Binder design against glycine cleavage system H protein

The target is the bacterial glycine cleavage system H protein.

Target sequence: MTYPTEYKYTKDHEWLLVDGKTASVGLTDFAQKQLGDIVFVEVATKEGTQLDAEEPFGSVESVKAVSEFFSPVSGKVVAINTLLSDEPDAINTDPHSTWIIKIEMSDVKQLDGLLTAAQYEQFITAED

Starting minibinder sequence: DEEERERIRKMFEALARYIEKKLDRGRADEALEDLYRIFRRFYREGNGEEFARAYRRILEEVAR

Backbone model:
Amino acid sequence: MTYPTEYKYTKDHEWLLVDGKTASVGLTDFAQKQLGDIVFVEVATKEGTQLDAEEPFGSVESVKAVSEFFSPVSGKVVAINTLLSDEPDAINTDPHSTWIIKIEMSDVKQLDGLLTAAQYEQFITAED
Amino acid sequence: DEEERERIRKMFEALARYIEKKLDRGRADEALEDLYRIFRRFYREGNGEEFARAYRRILEEVAR
């Protein structure tokens, strides 16, 4: 799987795609491969809520595990992907297009602490 | 608890869809019967923790 170079990544296997002051957040292809078939996604936040960087905002349940996912940046939740209630396996099928939330970033300097695609690829290779 | 019952219902619906999508009819019927049984047992009282443990067991069995 090619990791889009315009995305930023976390060590917890979230991706972030910036569009102006808003960013989309999802789970990487590496994450969905580790998890296997995803059965349920719980988003434990709502539109209008302020999240801190590294704050958990939900969990994913797969045939192998239950894992929390975390916000890469501080900001206000402005959208939640309602597709995931009915089609949680969209994360398996198209992980880098299947966003979970959109967040209006409150501190864009936090992007400097996130991994580039090359750094993320290096990171996940070392963990194998 | 009303929030726990809502969570149980959402989990029930999600696993039911997964079972129907993933398993052959015979295995699906058996797994759905088990899922409905734990839903009936734990939903009314909002026993989310017990439901989640039983749910996890069904999911692991389905994944084999």

All structures here are computer models, and every effect on binding is predicted from them rather than measured.

Trial 1. Y55F removes the hydroxyl from Tyr55 in the binder's third helix. The starting design has no reliable placement on the target, so the tyrosine's contacts are unknown. The edit is predicted to strengthen binding, and this variant becomes the baseline, the best design so far. Phe55 rests against target Glu61, perhaps because a plain ring fits the hydrocarbon part of that side chain without burying a hydroxyl.

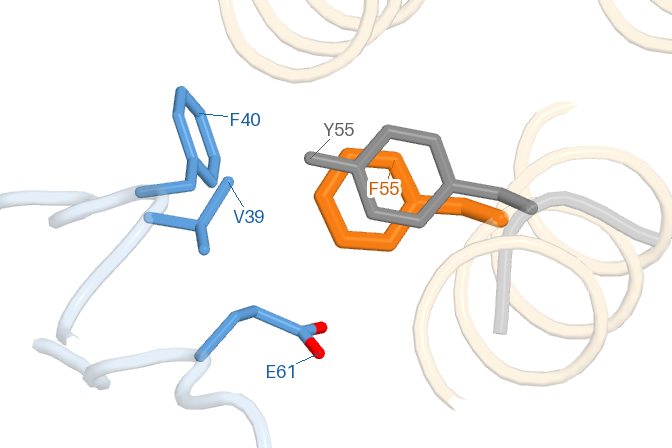
Y55F beside target Val39, Phe40 and Glu61, with the old side chain in gray, the new one in orange and target residues in blue. In every panel, a dashed line is a polar contact in that particular model; the discussion ignores those that don't recur across predictions.

Trial 2. F39Y and E60R change residues in the second and third helices, neither of which holds a target contact. The modelled interface improves, and both edits are kept. Arg60 grazes target Val63 and binder Leu59 meets target Ser62, while binder Lys22 loses its salt bridge to target Asp37 and binder Arg56 its hydrogen bonds to the target backbone at Ser62 and Val63. A positive charge may suit this acidic target, but neither edit is tested alone.

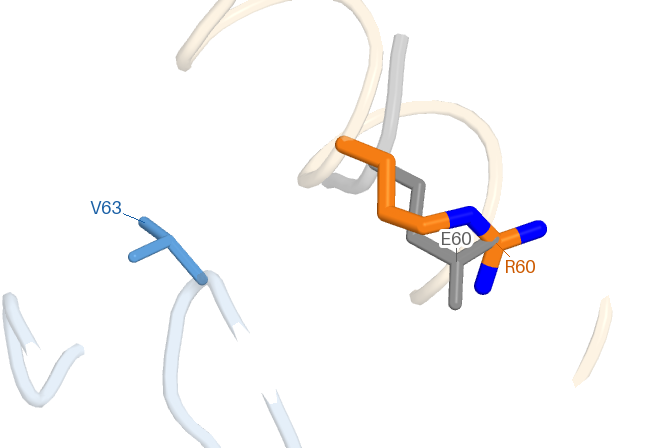
E60R with target Val63.

Trial 3. K10F replaces a first-helix lysine lying against target Phe40, and L59D replaces a third-helix leucine touching target Val39, Ser62 and Val63. The predicted loss is large, and the baseline stands. The variant has no dependable docked position. Aspartate would put a charge between two nonpolar valines, a plausible cause, although the change at position 10 may contribute.

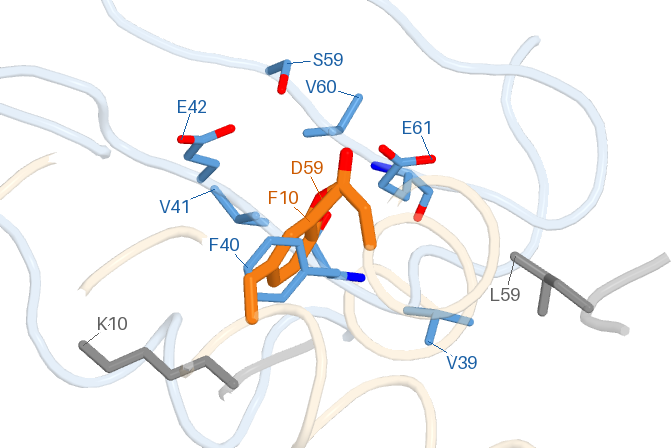
L59D and K10F with target residues including Val39, Phe40, Glu42 and Glu61.

Trial 4. R7L and K22Q remove two positive charges from the first helix, where Arg7 lies against target Glu42 in a salt bridge and Lys22 just reaches target Asp37. The pair ranks far lower and is dropped. No clear binding arrangement emerges, possibly because attraction to two acidic sites falls at once.

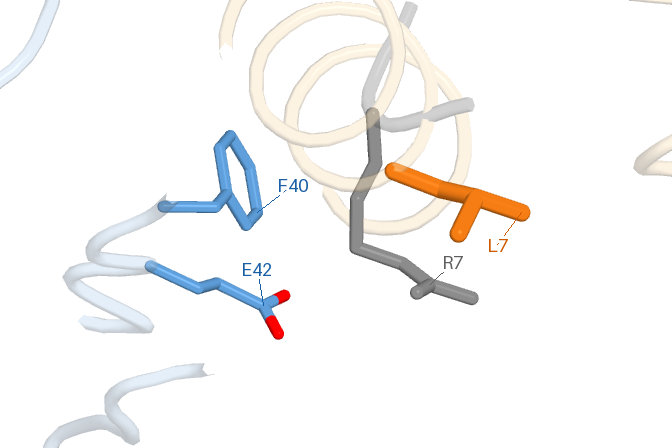
R7L near target Phe40 and Glu42.

Trial 5. R17K alters a first-helix arginine that hydrogen bonds to the backbone of target Ser85, while F55L removes the ring resting on target Glu61. Together they are expected to reduce affinity sharply, and neither is kept. The binder's position becomes uncertain. Lysine preserves the charge, so the loss of the broad aromatic surface is a reasonable suspect, though it is not isolated.

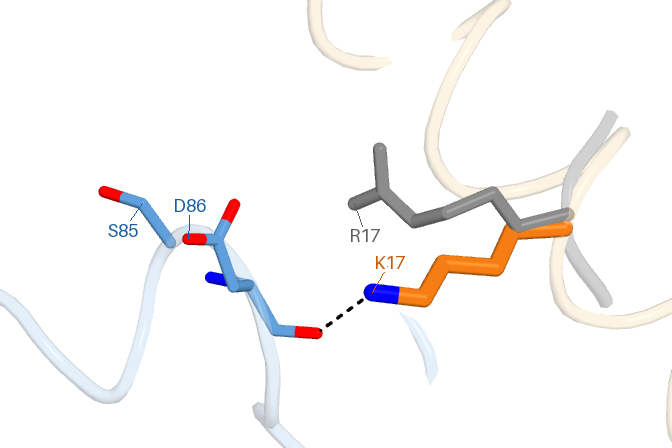
R17K with target Ser85 and Asp86.

Trial 6. R7P, K22N and L59A replace the arginine paired with target Glu42, the lysine skimming target Asp37 and the leucine covering target Val39, Ser62 and Val63. The modelled interface deteriorates severely, leaving the baseline as it is. New contacts cannot be assigned. Proline can distort a helix, alanine fills less space than leucine, and two charges disappear, so several causes are possible.

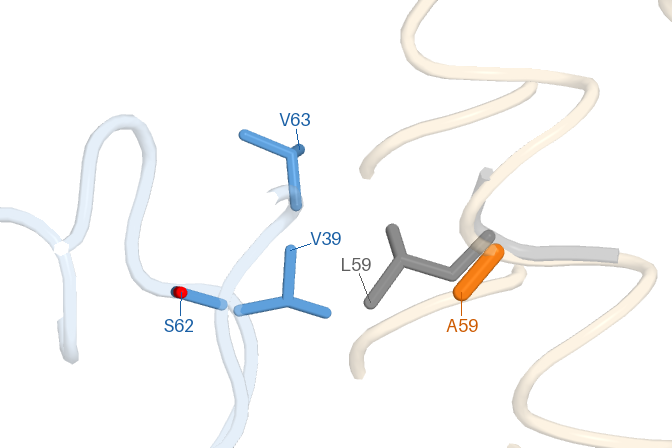
L59A facing target Val39, Ser62 and Val63.

Trial 7. R17N shortens the residue bonded to the backbone of target Ser85, and E61R reverses the charge of the binder's own Glu61, a third-helix residue with no regular target partner. The result is a predicted gain, and both edits enter the baseline. Neither new side chain holds a contact; binder Ala14 now meets target Val39, while binder Lys21 loses a salt bridge to target Asp89. These contacts do not readily explain the gain.

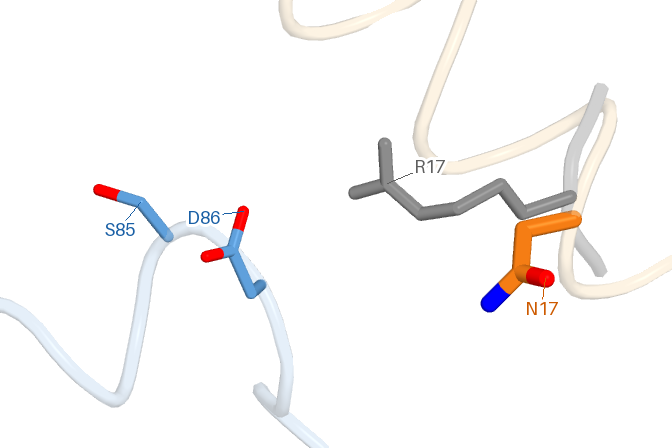
R17N near target Ser85 and Asp86.

Trial 8. R7L alone replaces the arginine that lies along target Glu42 and pairs with its charge. It is predicted to weaken binding greatly and is set aside. The variant lacks a trustworthy placement. With the rest of the binder as it stands, leucine apparently cannot make up for the lost ionic interaction.

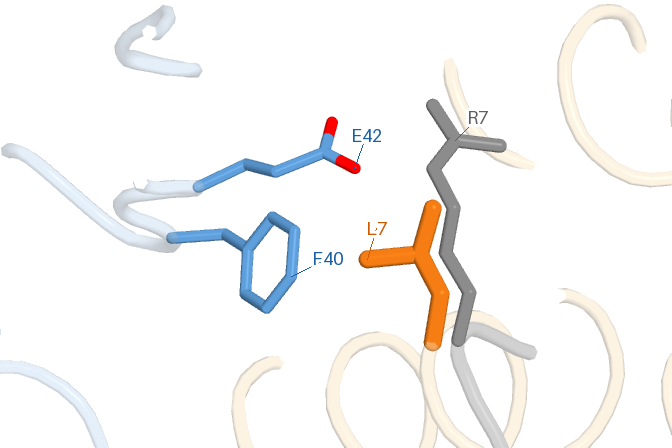
R7L with target Phe40 and Glu42.

Trial 9. R7L again removes the partner of target Glu42, now alongside D34E in the second helix and G48A in the third, both at positions without lasting target contacts. This variant ranks far below the baseline and is discarded. Its docking is unresolved, suggesting that the added edits do not compensate for losing Arg7.

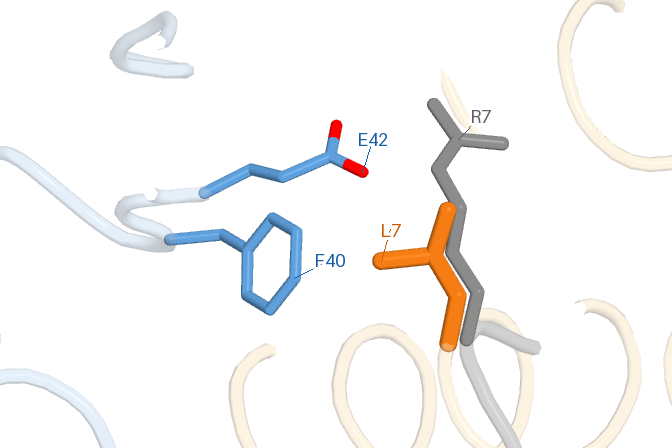
R7L beside target Phe40 and Glu42.

Trial 10. Y18R replaces a first-helix tyrosine that hydrogen bonds to target Asp37 and lies against Asp37, Val39 and Val63. L59V shortens the leucine on target Val39, Ser62 and Val63. Expected affinity falls steeply, so the baseline holds. The model finds no convincing complex. Both old residues cover the same two target valines, and the edits probably disrupt that shared hydrophobic patch, though their separate effects are unknown.

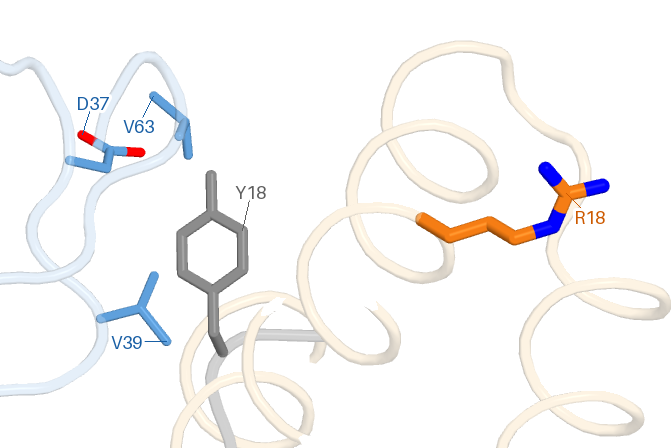
Y18R with target Asp37, Val39 and Val63.

Trial 11. D24G removes the side chain of a binder loop aspartate that has no consistent target contact. Predicted binding is about the same, and the edit is not adopted. Gly24 also stays clear of the target, which may be why the lost charge matters little.

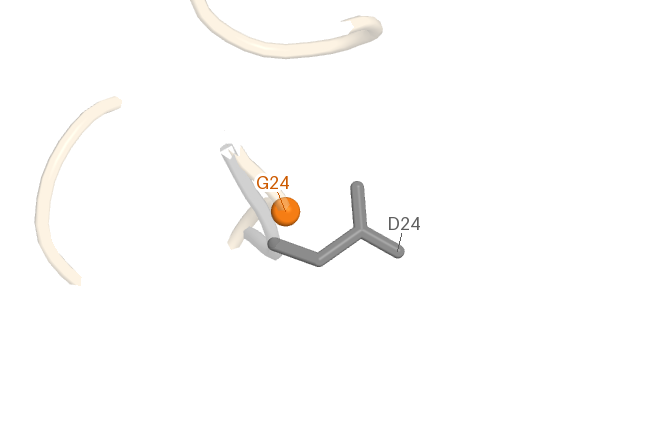
D24G, with no target residue near enough to show.

Trial 12. N17K and G48A change residues without stable target contacts, and A63G removes a third-helix methyl group resting on target Val63. The combination is expected to enhance affinity and becomes the baseline. Lys17 hydrogen bonds to the backbone of target Asp86, and Gly63 only brushes Val63. Binder Lys21 regains its salt bridge to target Asp89, and binder Leu59 also reaches target Glu61. A positive side chain near the two aspartates plausibly helps, but credit cannot be divided among the edits.

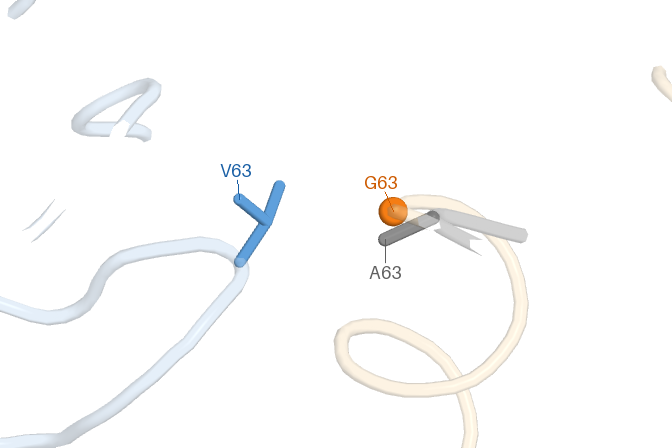
A63G next to target Val63.

Trial 13. R7Y and K22H replace residues that now form salt bridges with target Glu42 and Asp37, respectively, while L59A trims the leucine touching target Val39, Glu61, Ser62 and Val63. A large predicted loss follows, and none is retained. The binder cannot be placed with confidence, perhaps because ionic pairing and central packing are reduced together.

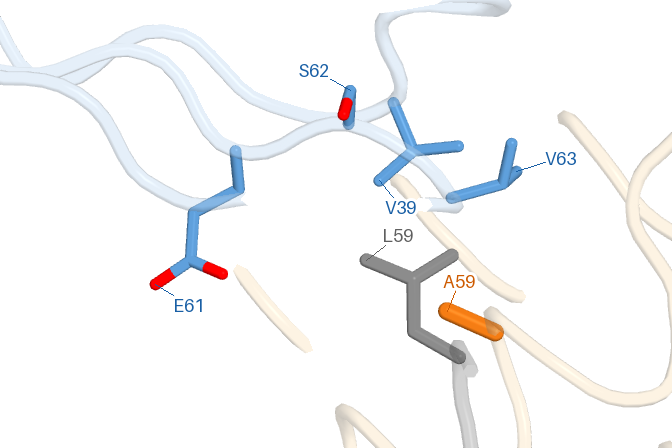
L59A among target Val39, Glu61, Ser62 and Val63.

Trial 14. E6D and F12H alter two first-helix residues that do not regularly touch the target. The variant ranks roughly level with the baseline, which stays in place. Neither Asp6 nor His12 picks up a contact, consistent with both lying outside the binding face.

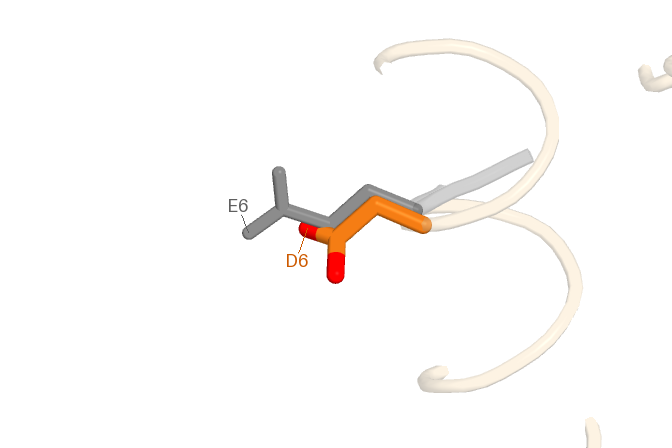
E6D, with no target residue within drawing range.

Trial 15. R7L replaces the arginine paired with target Glu42, K10R changes the lysine on target Phe40, and R25P changes a second-helix residue with no steady partner on the target. The modelled interface improves, and all three are carried forward. Leu7 lies against both Phe40 and Glu42, while Arg10 keeps the Phe40 contact. Since R7L alone gives a large predicted loss in trial 8, its effect depends on context. Arg10 may help enclose the target's ring, or Pro25 may stabilize the start of its helix; the edits from trial 12 could also matter.

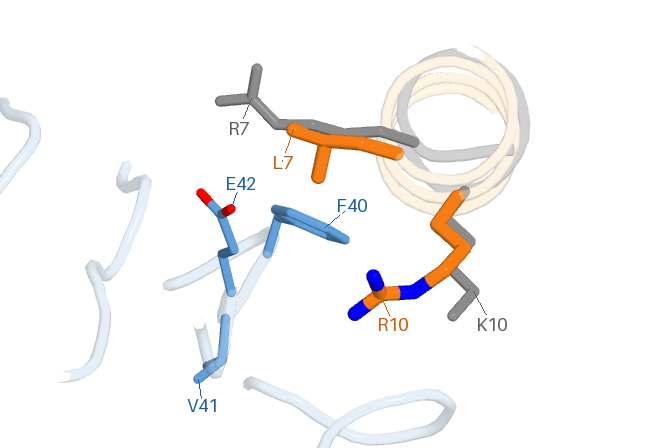
R7L and K10R with target Phe40, Val41 and Glu42.

Trial 16. K22A truncates a lysine that only lightly contacts target Asp37 in this baseline, and D24G changes the loop residue away from the target. The pair is predicted to weaken binding substantially and is not kept. No reliable bound structure results. D24G makes little difference on an earlier baseline, so suspicion falls on losing Lys22, whose charge may attract Asp37 even without close contact.

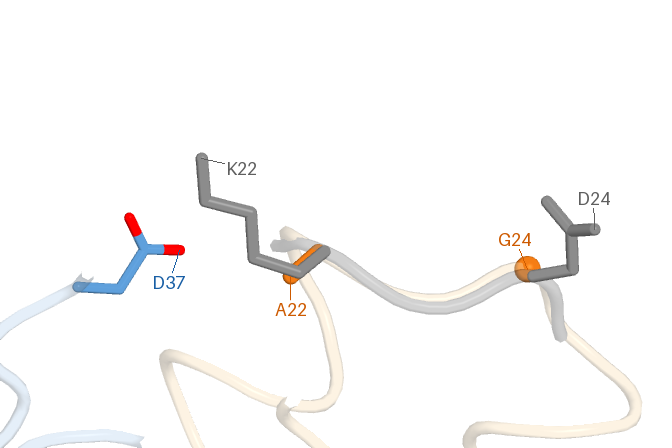
K22A and D24G with target Asp37.

Trial 17. M11H replaces a first-helix methionine against target Phe40, and R56Y replaces a third-helix arginine that forms a salt bridge with target Glu61 and touches target Val66. The variant ranks much lower, and the baseline remains. Both new residues hydrogen bond to Glu61; His11 still meets Phe40, and Tyr56 lies against Glu61 and Val66. However, binder Leu7 loses target Phe40 and Glu42, and binder Ala14 loses Phe40. The new hydrogen bonds seem a poor exchange for the salt bridge and nonpolar packing.

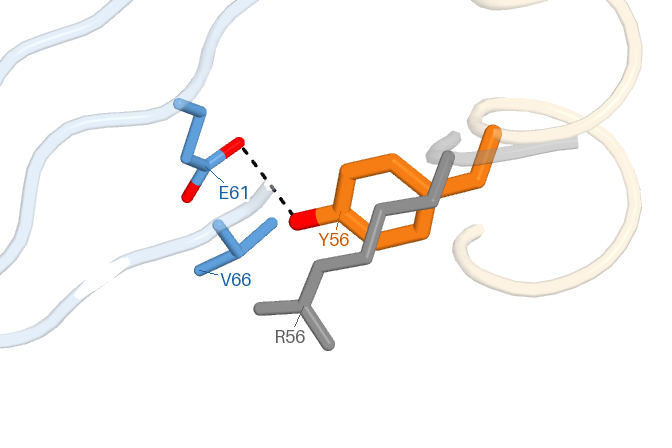
R56Y beside target Glu61 and Val66.

Trial 18. F12H and V62A change hydrophobic residues in the first and third helices, neither with a persistent target contact. The modelled interface deteriorates greatly, and both are dropped. The binder has no well-defined position, which the contacts do not explain. F12H is tolerated in trial 14, so V62A or the combination may disturb the binder's own core.

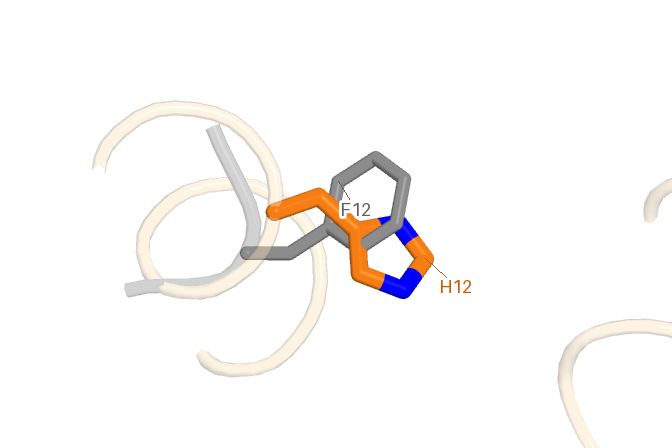
F12H, with no target residue close enough to appear.

Trial 19. K17E reverses the charge of the lysine bonded to the backbone of target Asp86, and L59Y enlarges the leucine against target Val39, Glu61, Ser62 and Val63. The edits are expected to reduce affinity heavily and are not adopted. The model gives no dependable contacts. Glutamate may be repelled by the target's nearby aspartates, and tyrosine may be too bulky for the leucine's site.

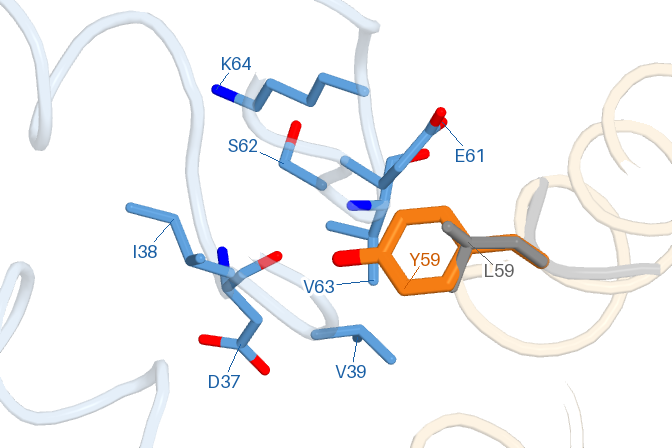
L59Y with target residues including Val39, Glu61, Ser62 and Val63.

The best design overall is the baseline from trial 15, which ranks far above the start and has a confidently predicted interface. Relative to the starting sequence, it carries R7L, K10R, R17K, R25P, F39Y, G48A, Y55F, E60R, E61R and A63G.

Final sequence: DEEERELIRRMFEALAKYIEKKLDPGRADEALEDLYRIYRRFYREGNAEEFARAFRRILRRVGR

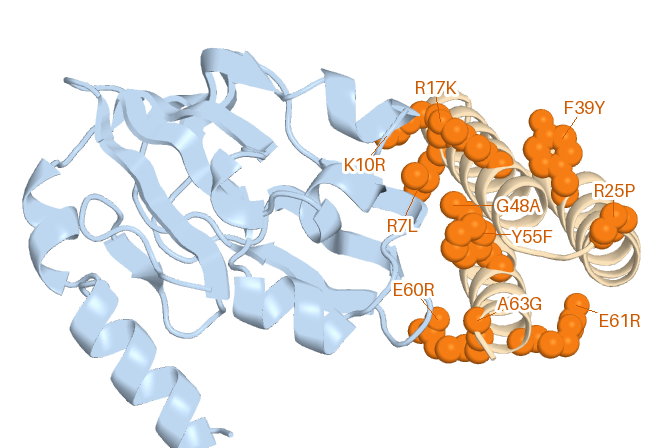
The final complex, with the target in pale blue, the binder in pale orange and side chains that differ from the start as orange spheres.

The predictions favor a binder whose first and third helices cover target Val39, Phe40 and Val63 with mostly nonpolar surface. Binder Leu7, Arg10, Met11 and the small Ala14 surround Phe40, while binder Ala14, Leu15, Tyr18 and Leu59 cover Val39. Tyr18 and Leu59 also reach Val63, and the tyrosine hydrogen bonds to target Asp37. Phenylalanine is preferred to tyrosine at binder position 55. Leucine appears best at 59, although its smaller, larger and charged replacements all come with other edits.

Around this patch, the models favor positive side chains: binder Lys17 at the backbone of target Asp86, Lys21 at target Asp89, Lys22 near target Asp37, and Arg56 at target Glu61. Binder Arg60 hydrogen bonds to the target backbone at Ser62 and Lys64. The predictions argue against acidic residues on this face, against trading packing for extra hydrogen bonds, and against removing Arg7 without supporting changes. They also suggest caution in shrinking hydrophobic residues such as binder Val62, which may support the fold without touching the target.